# Fitting a nanobody to a fumarylacetoacetase-like protein

How do you grip a surface where greasy leucine, methionine and proline side chains lie among glutamates, histidines and exposed backbone? Covering nonpolar atoms is generally favorable, but stripping water from polar ones has a cost. That is the problem at this site of helices and loops on our target, a fumarylacetoacetase-like C-terminal domain-containing protein.

Target sequence: MLQRPSKIVCVGRNYAAHAAELNNPIPSEPLLFIKPPSSWAVLPKIAIPTQQGACHHELEIAVRIAQPLRRATLREAREAIDAAALALDLTLRDVQDKLKQQGQPWERAKAFDGACVMAPWMEFSNLDVQLEQVQQSTFVLRRNGVEQQRGDARQMLMPIAELVAHISHVFSLEAGDVILTGTPAGVGPLTPRDMLELEWQIGSHSEKWSGQVIKND

Starting nanobody: QVQLVESGGGVVQPGRSLRLSCAASGFPFYFLMMGWYRQAPGKQRELVASILIFIGETNYADSVKGRFTISRDNSKNTMYLQMNSLKPEDTAVYYCARSASPLSSLTEDYAYWGQGTQVTVSS

Predicted starting complex, target first:
Amino acid sequence: MLQRPSKIVCVGRNYAAHAAELNNPIPSEPLLFIKPPSSWAVLPKIAIPTQQGACHHELEIAVRIAQPLRRATLREAREAIDAAALALDLTLRDVQDKLKQQGQPWERAKAFDGACVMAPWMEFSNLDVQLEQVQQSTFVLRRNGVEQQRGDARQMLMPIAELVAHISHVFSLEAGDVILTGTPAGVGPLTPRDMLELEWQIGSHSEKWSGQVIKND
Amino acid sequence: QVQLVESGGGVVQPGRSLRLSCAASGFPFYFLMMGWYRQAPGKQRELVASILIFIGETNYADSVKGRFTISRDNSKNTMYLQMNSLKPEDTAVYYCARSASPLSSLTEDYAYWGQGTQVTVSS
């Protein structure tokens, strides 16, 4: 069983194409929100609420923080990242749209049980090399065999180390904390019994993981 | 349209101060890495100072440490260079530069440059 983080810090609109697909401008600052430890889940089960409107996938690169960071330099942030993984930032989209219209906090849409579904960690043995490989990686979500999202980490508006440094100036980060680094275009709804495949191309290597969507009512 | 508009250059006596400004537009300011470069006649352009706008982390060339201060004002989308204790060897055209987004990952990968402002330190 993976150790649960004290918090999962997420960023919205870190890919220009995703902002554009929802008719959003590039934000003036990174849009941050938090998922609690109770949102933490692992593949292969992808449990979604089915009575609260559409639940969307958002495929993201996640990184793990190895030591406490507060007001980190870029170098300190880079040195603190010891693992990366693919993750799903599950989102109750209809709920989120209503909350956005009302200027309300997003916890009801983003912070439900199982809202952060993790693929296995890739543990870094050579931090600088592997972080750079992750920053240049591509990643794909397929639903029932059909490509839904394709990401290219080079297109992040704020790259991973910079995002971690920025976040450490907003929140203290603790060892084991997780950062979700944003989702590319192609978000869309999930239905129980959907089969998801997550694929990650890092350097010359490719990794795949699968999961099935189930009810979480 | 990306724009960088420098101001504040001029002619001053040694030991005096100048403050350069660079107003940036065309991309959200918070996401930028910005810097000041200078080029003296017959020399290569050299980095003077840089700043990561989002956290305010700064770096300086050794020749200016303790005399120059780079800063920013996010509400005005403007970067500054406070130049104190100016020396004749500081005479140069000073250029404002910013990173290209979203591709900048290195301090040396500036994609956009201002037109430059002359600073002359002479007796």

All structures and binding outcomes here are predictions, with no experimental measurements behind them. Numbering is sequential along each chain, and the parent sequence is always the best design so far.

## Trial 1: Phe31Tyr

Problem: In the binder's CDR1 loop, Phe31 touches target Glu29, Pro30, Leu157 and Met158. Would Phe31Tyr bind any differently?

Solution: Yes, more strongly by prediction, and the mutation is kept. Tyrosine adds a hydroxyl but meets the same residues, so these contacts leave the gain unexplained.

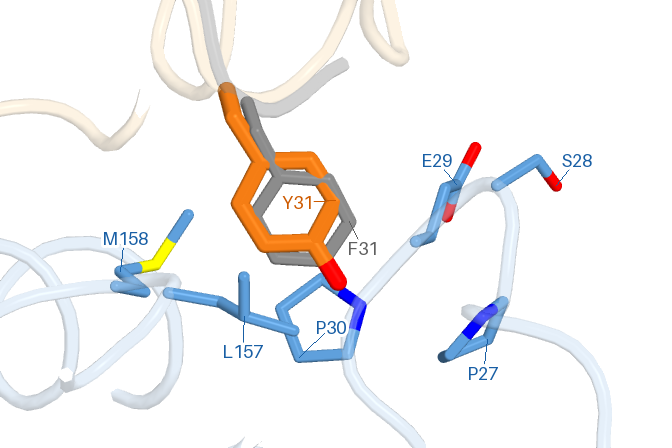
Phe31Tyr, with the old side chain gray, the new one orange, and target residues including Glu29, Pro30 and Leu157 blue. The close-ups each come from a single predicted structure, whose polar contacts are dashed; the text counts only contacts that most of the models share.

## Trial 2: Tyr30Phe

Problem: CDR1's Tyr30 lies against target Glu29, Pro30, Met158 and His166, hydrogen-bonding to the last. What would you anticipate from Tyr30Phe?

Solution: A predicted improvement, also carried forward. The ring keeps its neighbors without that bond, while binder Tyr31 gains a hydrogen bond to the target's Pro27 backbone and binder Ile55 reaches target His166. Losing the hydroxyl may let the loops settle better.

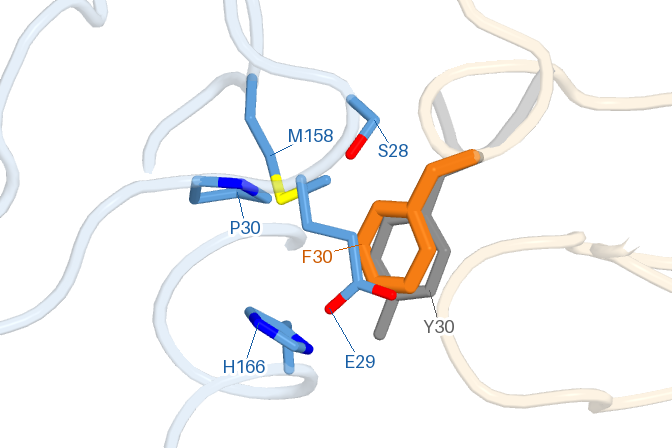
Tyr30Phe beside target Glu29, Pro30, Met158 and His166.

## Trial 3: Leu52Phe

Problem: Leu52 in CDR2 rests on target Leu74. Tell me whether Leu52Phe affects binding.

Solution: It seems to: predicted binding weakens sharply. No reliable bound arrangement emerges, perhaps because the ring is too bulky here.

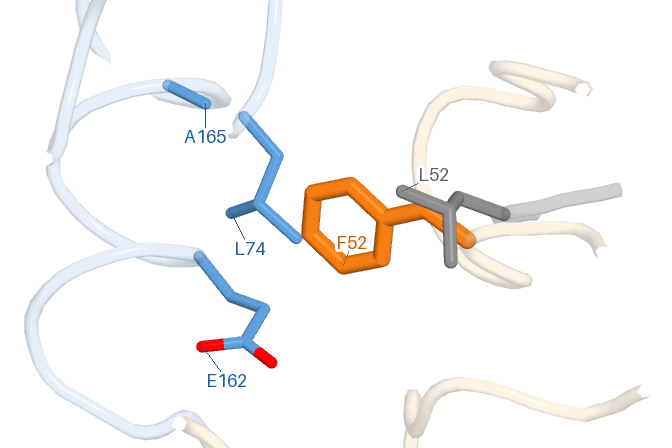
Leu52Phe with target Leu74, Glu162 and Ala165.

## Trial 4: Ile55Leu

Problem: CDR2's Ile55 contacts target Thr73, Ala165, His166 and His169. Is Ile55Leu worse at binding than the parent sequence?

Solution: Yes, it is predicted to be worse. Leucine trades target His166 for Leu74, which binder Leu52 stops touching. Where the side chain branches appears to matter.

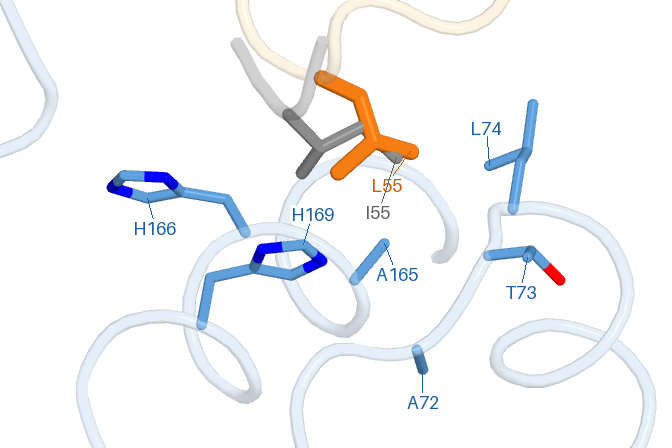
Ile55Leu among target Thr73, Leu74, Ala165, His166 and His169.

## Trial 5: Leu103Phe

Problem: Leu103 in CDR3 leans on target Pro159. Would Leu103Phe bind differently from the parent sequence?

Solution: Yes, far more weakly, as modelled. The binder shifts, and the ring meets target Gln135 and Arg154 instead, suggesting that it cannot fit where leucine sits.

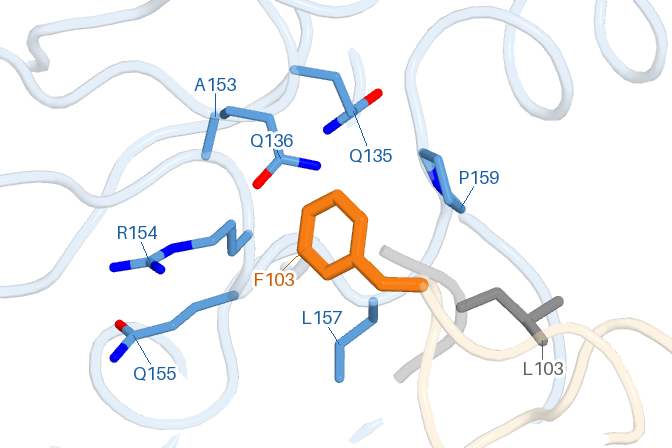
Leu103Phe with target Gln135, Arg154 and Pro159.

## Trial 6: Ser104Thr

Problem: CDR3's Ser104 only grazes target Gln136 and Pro159. If you tried Ser104Thr, what would you expect?

Solution: A decline in computed binding. Threonine makes no lasting target contact; its extra methyl may disturb the loop's shape.

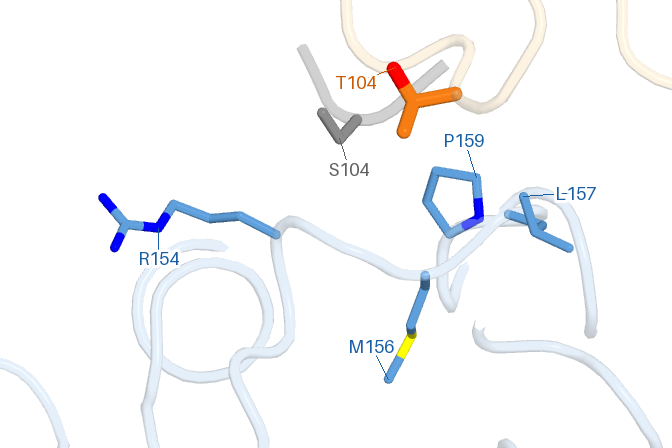
Ser104Thr near target Leu157 and Pro159, with the old binder laid onto the new pose.

## Trial 7: Leu52Ile

Problem: Return to binder Leu52, against target Leu74. Does Leu52Ile affect binding?

Solution: It doesn't appear to in the prediction, so the parent sequence stays. Isoleucine still touches Leu74, suggesting that a similarly sized aliphatic group suffices. Elsewhere, binder Met33 picks up target Glu162, and binder Pro102 leaves target Leu157.

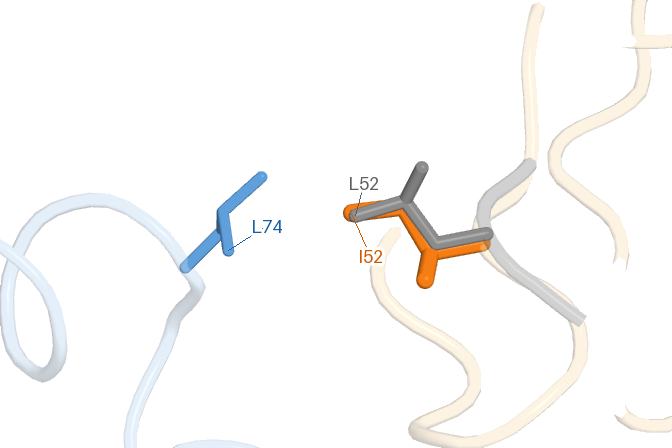
Leu52Ile beside target Leu74.

## Trial 8: Tyr31Phe

Problem: Binder Tyr31 now bonds to the target's Pro27 backbone and touches Glu29, Pro30, Leu157 and Met158. Is Tyr31Phe a worse binder?

Solution: Yes, far worse by prediction. Only the Leu157 and Met158 contacts survive. With Phe30 next door in the binder, the hydroxyl probably anchors the ring to the target's Pro27 loop.

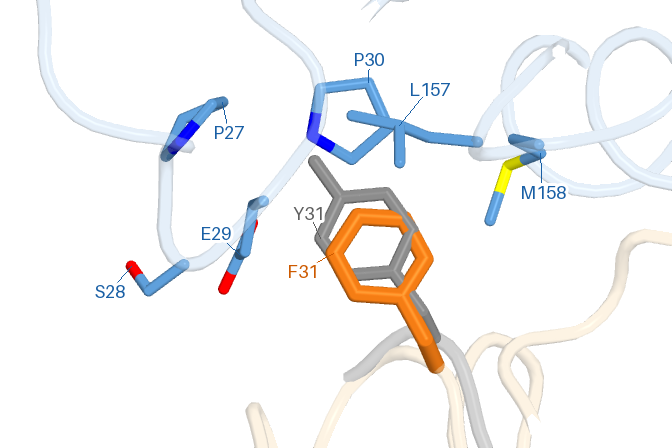
Tyr31Phe with target Pro27, Glu29, Pro30, Leu157 and Met158.

## Trial 9: Ile55Asn

Problem: Binder Ile55 spans target Thr73, Ala165, His166 and His169. Would Ile55Asn bind any differently?

Solution: Yes, more weakly in the calculation. Asparagine merely brushes target Leu74, which binder Leu52 releases, although binder Phe54 gains target Ala165. A polar amide seems a poor substitute for hydrocarbon here.

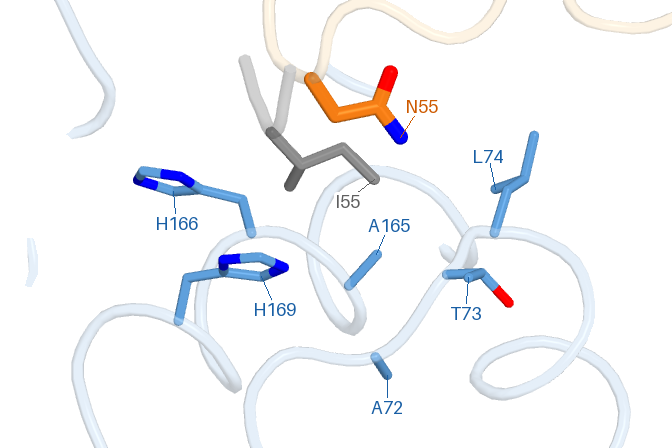
Ile55Asn among target Thr73, Leu74, Ala165 and His169.

## Trial 10: Phe54Leu

Problem: CDR2's Phe54 presses against target Met158 and Glu162. What outcome would you anticipate for Phe54Leu?

Solution: A large predicted decline. Leucine keeps both partners and adds target His166, but binder Tyr31 loses target Glu29 and Pro30, and binder Leu52 loses target Leu74. The ring may brace both loops.

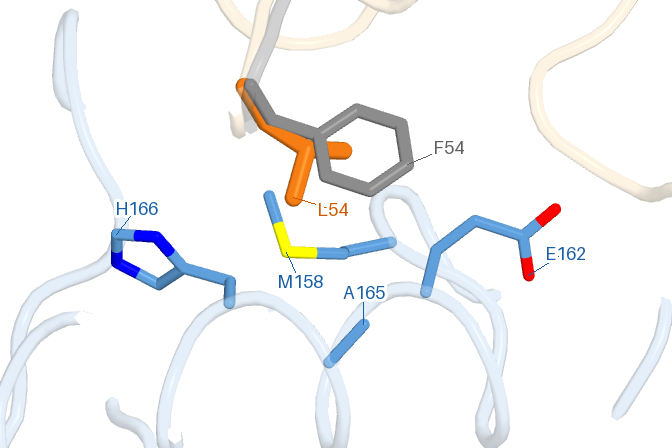
Phe54Leu with target Met158, Glu162 and His166.

## Trial 11: Glu57Ile

Problem: Glu57 in CDR2 touches target Thr73 and hydrogen-bonds to the Leu74 backbone. Tell me whether Glu57Ile matters.

Solution: It seems to: computed binding falls steeply, and the binder cannot be placed with confidence. Isoleucine's side chain cannot form hydrogen bonds, a plausible cause.

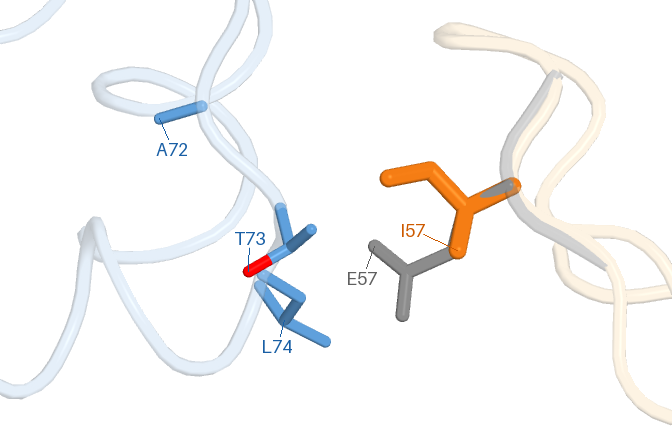
Glu57Ile laid onto the earlier design's pose, near target Thr73 and Leu74.

## Trial 12: Tyr110Asn

Problem: CDR3's Tyr110 has no consistent target partner. Is Tyr110Asn worse at binding than the parent sequence?

Solution: Yes, much worse, as modelled. Asparagine has no regular partner either, yet binder Ile55 and Pro102 lose target His166 and Leu157 respectively, while binder Leu103 gains target Met158. Tyrosine may support CDR3 from within the nanobody.

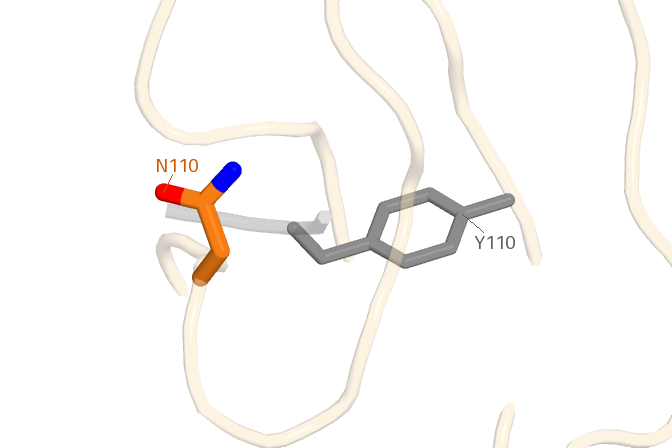
Tyr110Asn, with no target residue close enough to draw.

## Trial 13: Leu103Ile

Problem: Binder Leu103 sits against target Pro159. Would Leu103Ile bind any differently?

Solution: No, predicted binding is essentially unchanged, and leucine stays. Isoleucine preserves the Pro159 contact, presumably because it matches leucine in size and greasiness.

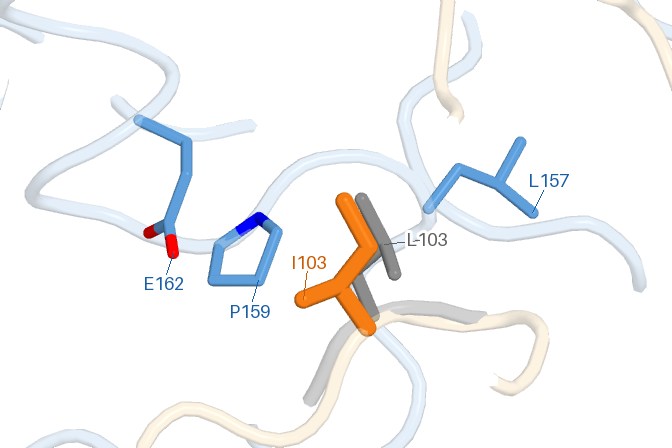
Leu103Ile with target Leu157, Pro159 and Glu162.

## Trial 14: Gly56Asn

Problem: Gly56 in CDR2 makes no persistent target contact. If you tried Gly56Asn, what would you anticipate?

Solution: An improvement in predicted binding, and the mutation joins the parent sequence. Asparagine finds no stable target partner either, so contacts do not explain it. Replacing flexible glycine might steady the loop.

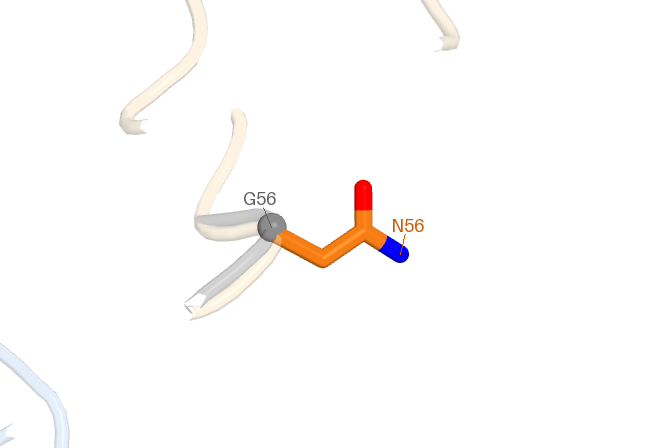
Gly56Asn, with no target residue near enough to show.

## Trial 15: Ile55Gly

Problem: Binder Ile55 still meets target Thr73, Ala165, His166 and His169. Does Ile55Gly affect binding?

Solution: It seems to: modelled binding weakens greatly, leaving no trustworthy pose. Deleting the side chain probably removes the packing and loosens the loop.

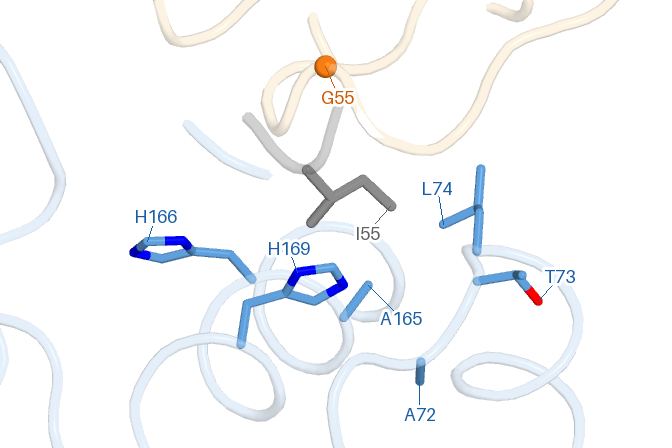
Ile55Gly laid onto the earlier design's pose, near target Thr73, Ala165, His166 and His169.

## Trial 16: Phe54His

Problem: Binder Phe54 covers target Met158 and Glu162. Is Phe54His worse than the parent sequence?

Solution: Yes, it is predicted to bind worse. Histidine retains both contacts, adds target His166 and hydrogen-bonds to the Glu162 backbone. That bond may not repay the cost of burying a smaller, more polar ring.

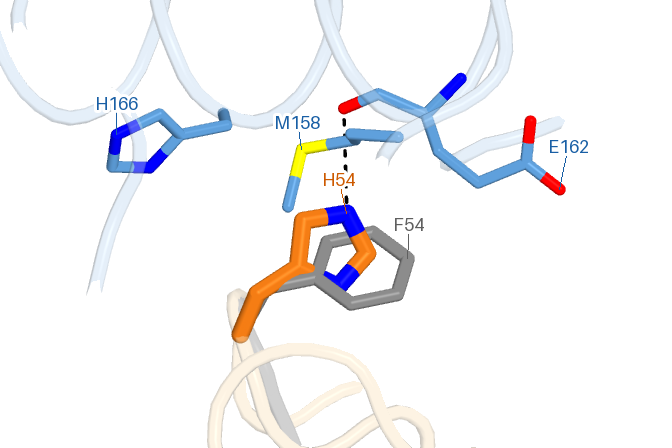
Phe54His with target Met158, Glu162 and His166.

## What this target wants

The best design overall is Tyr30Phe/Phe31Tyr/Gly56Asn, with a confidently modelled interface and far better predicted binding than the start.

Final sequence: QVQLVESGGGVVQPGRSLRLSCAASGFPFFYLMMGWYRQAPGKQRELVASILIFINETNYADSVKGRFTISRDNSKNTMYLQMNSLKPEDTAVYYCARSASPLSSLTEDYAYWGQGTQVTVSS

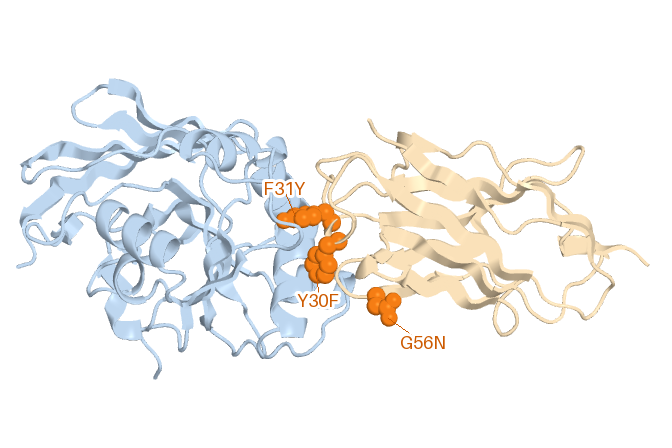
The final complex, target pale blue and binder pale orange, with the Tyr30Phe/Phe31Tyr/Gly56Asn side chains as orange spheres.

The predictions favor three binder rings around target Met158: phenylalanines at 30 and 54, and a tyrosine at 31 that bonds to the target's Pro27 backbone. Binder Glu57 supplies another backbone bond, at target Leu74.

They also favor closely fitted aliphatic groups: isoleucine at binder 55 against the target helix bearing Ala165, His166 and His169, and leucine or isoleucine at binder 52 and 103, facing target Leu74 and Pro159 respectively. Binder Asn56 and Tyr110 are preferred even without sustained contact.

By the same predictions, the binder should avoid phenylalanine at 31, 52 or 103, leucine or histidine at 54, leucine, asparagine or glycine at 55, isoleucine at 57, threonine at 104 and asparagine at 110. An extra contact or hydrogen bond seems worth having only when the surrounding fit suits it.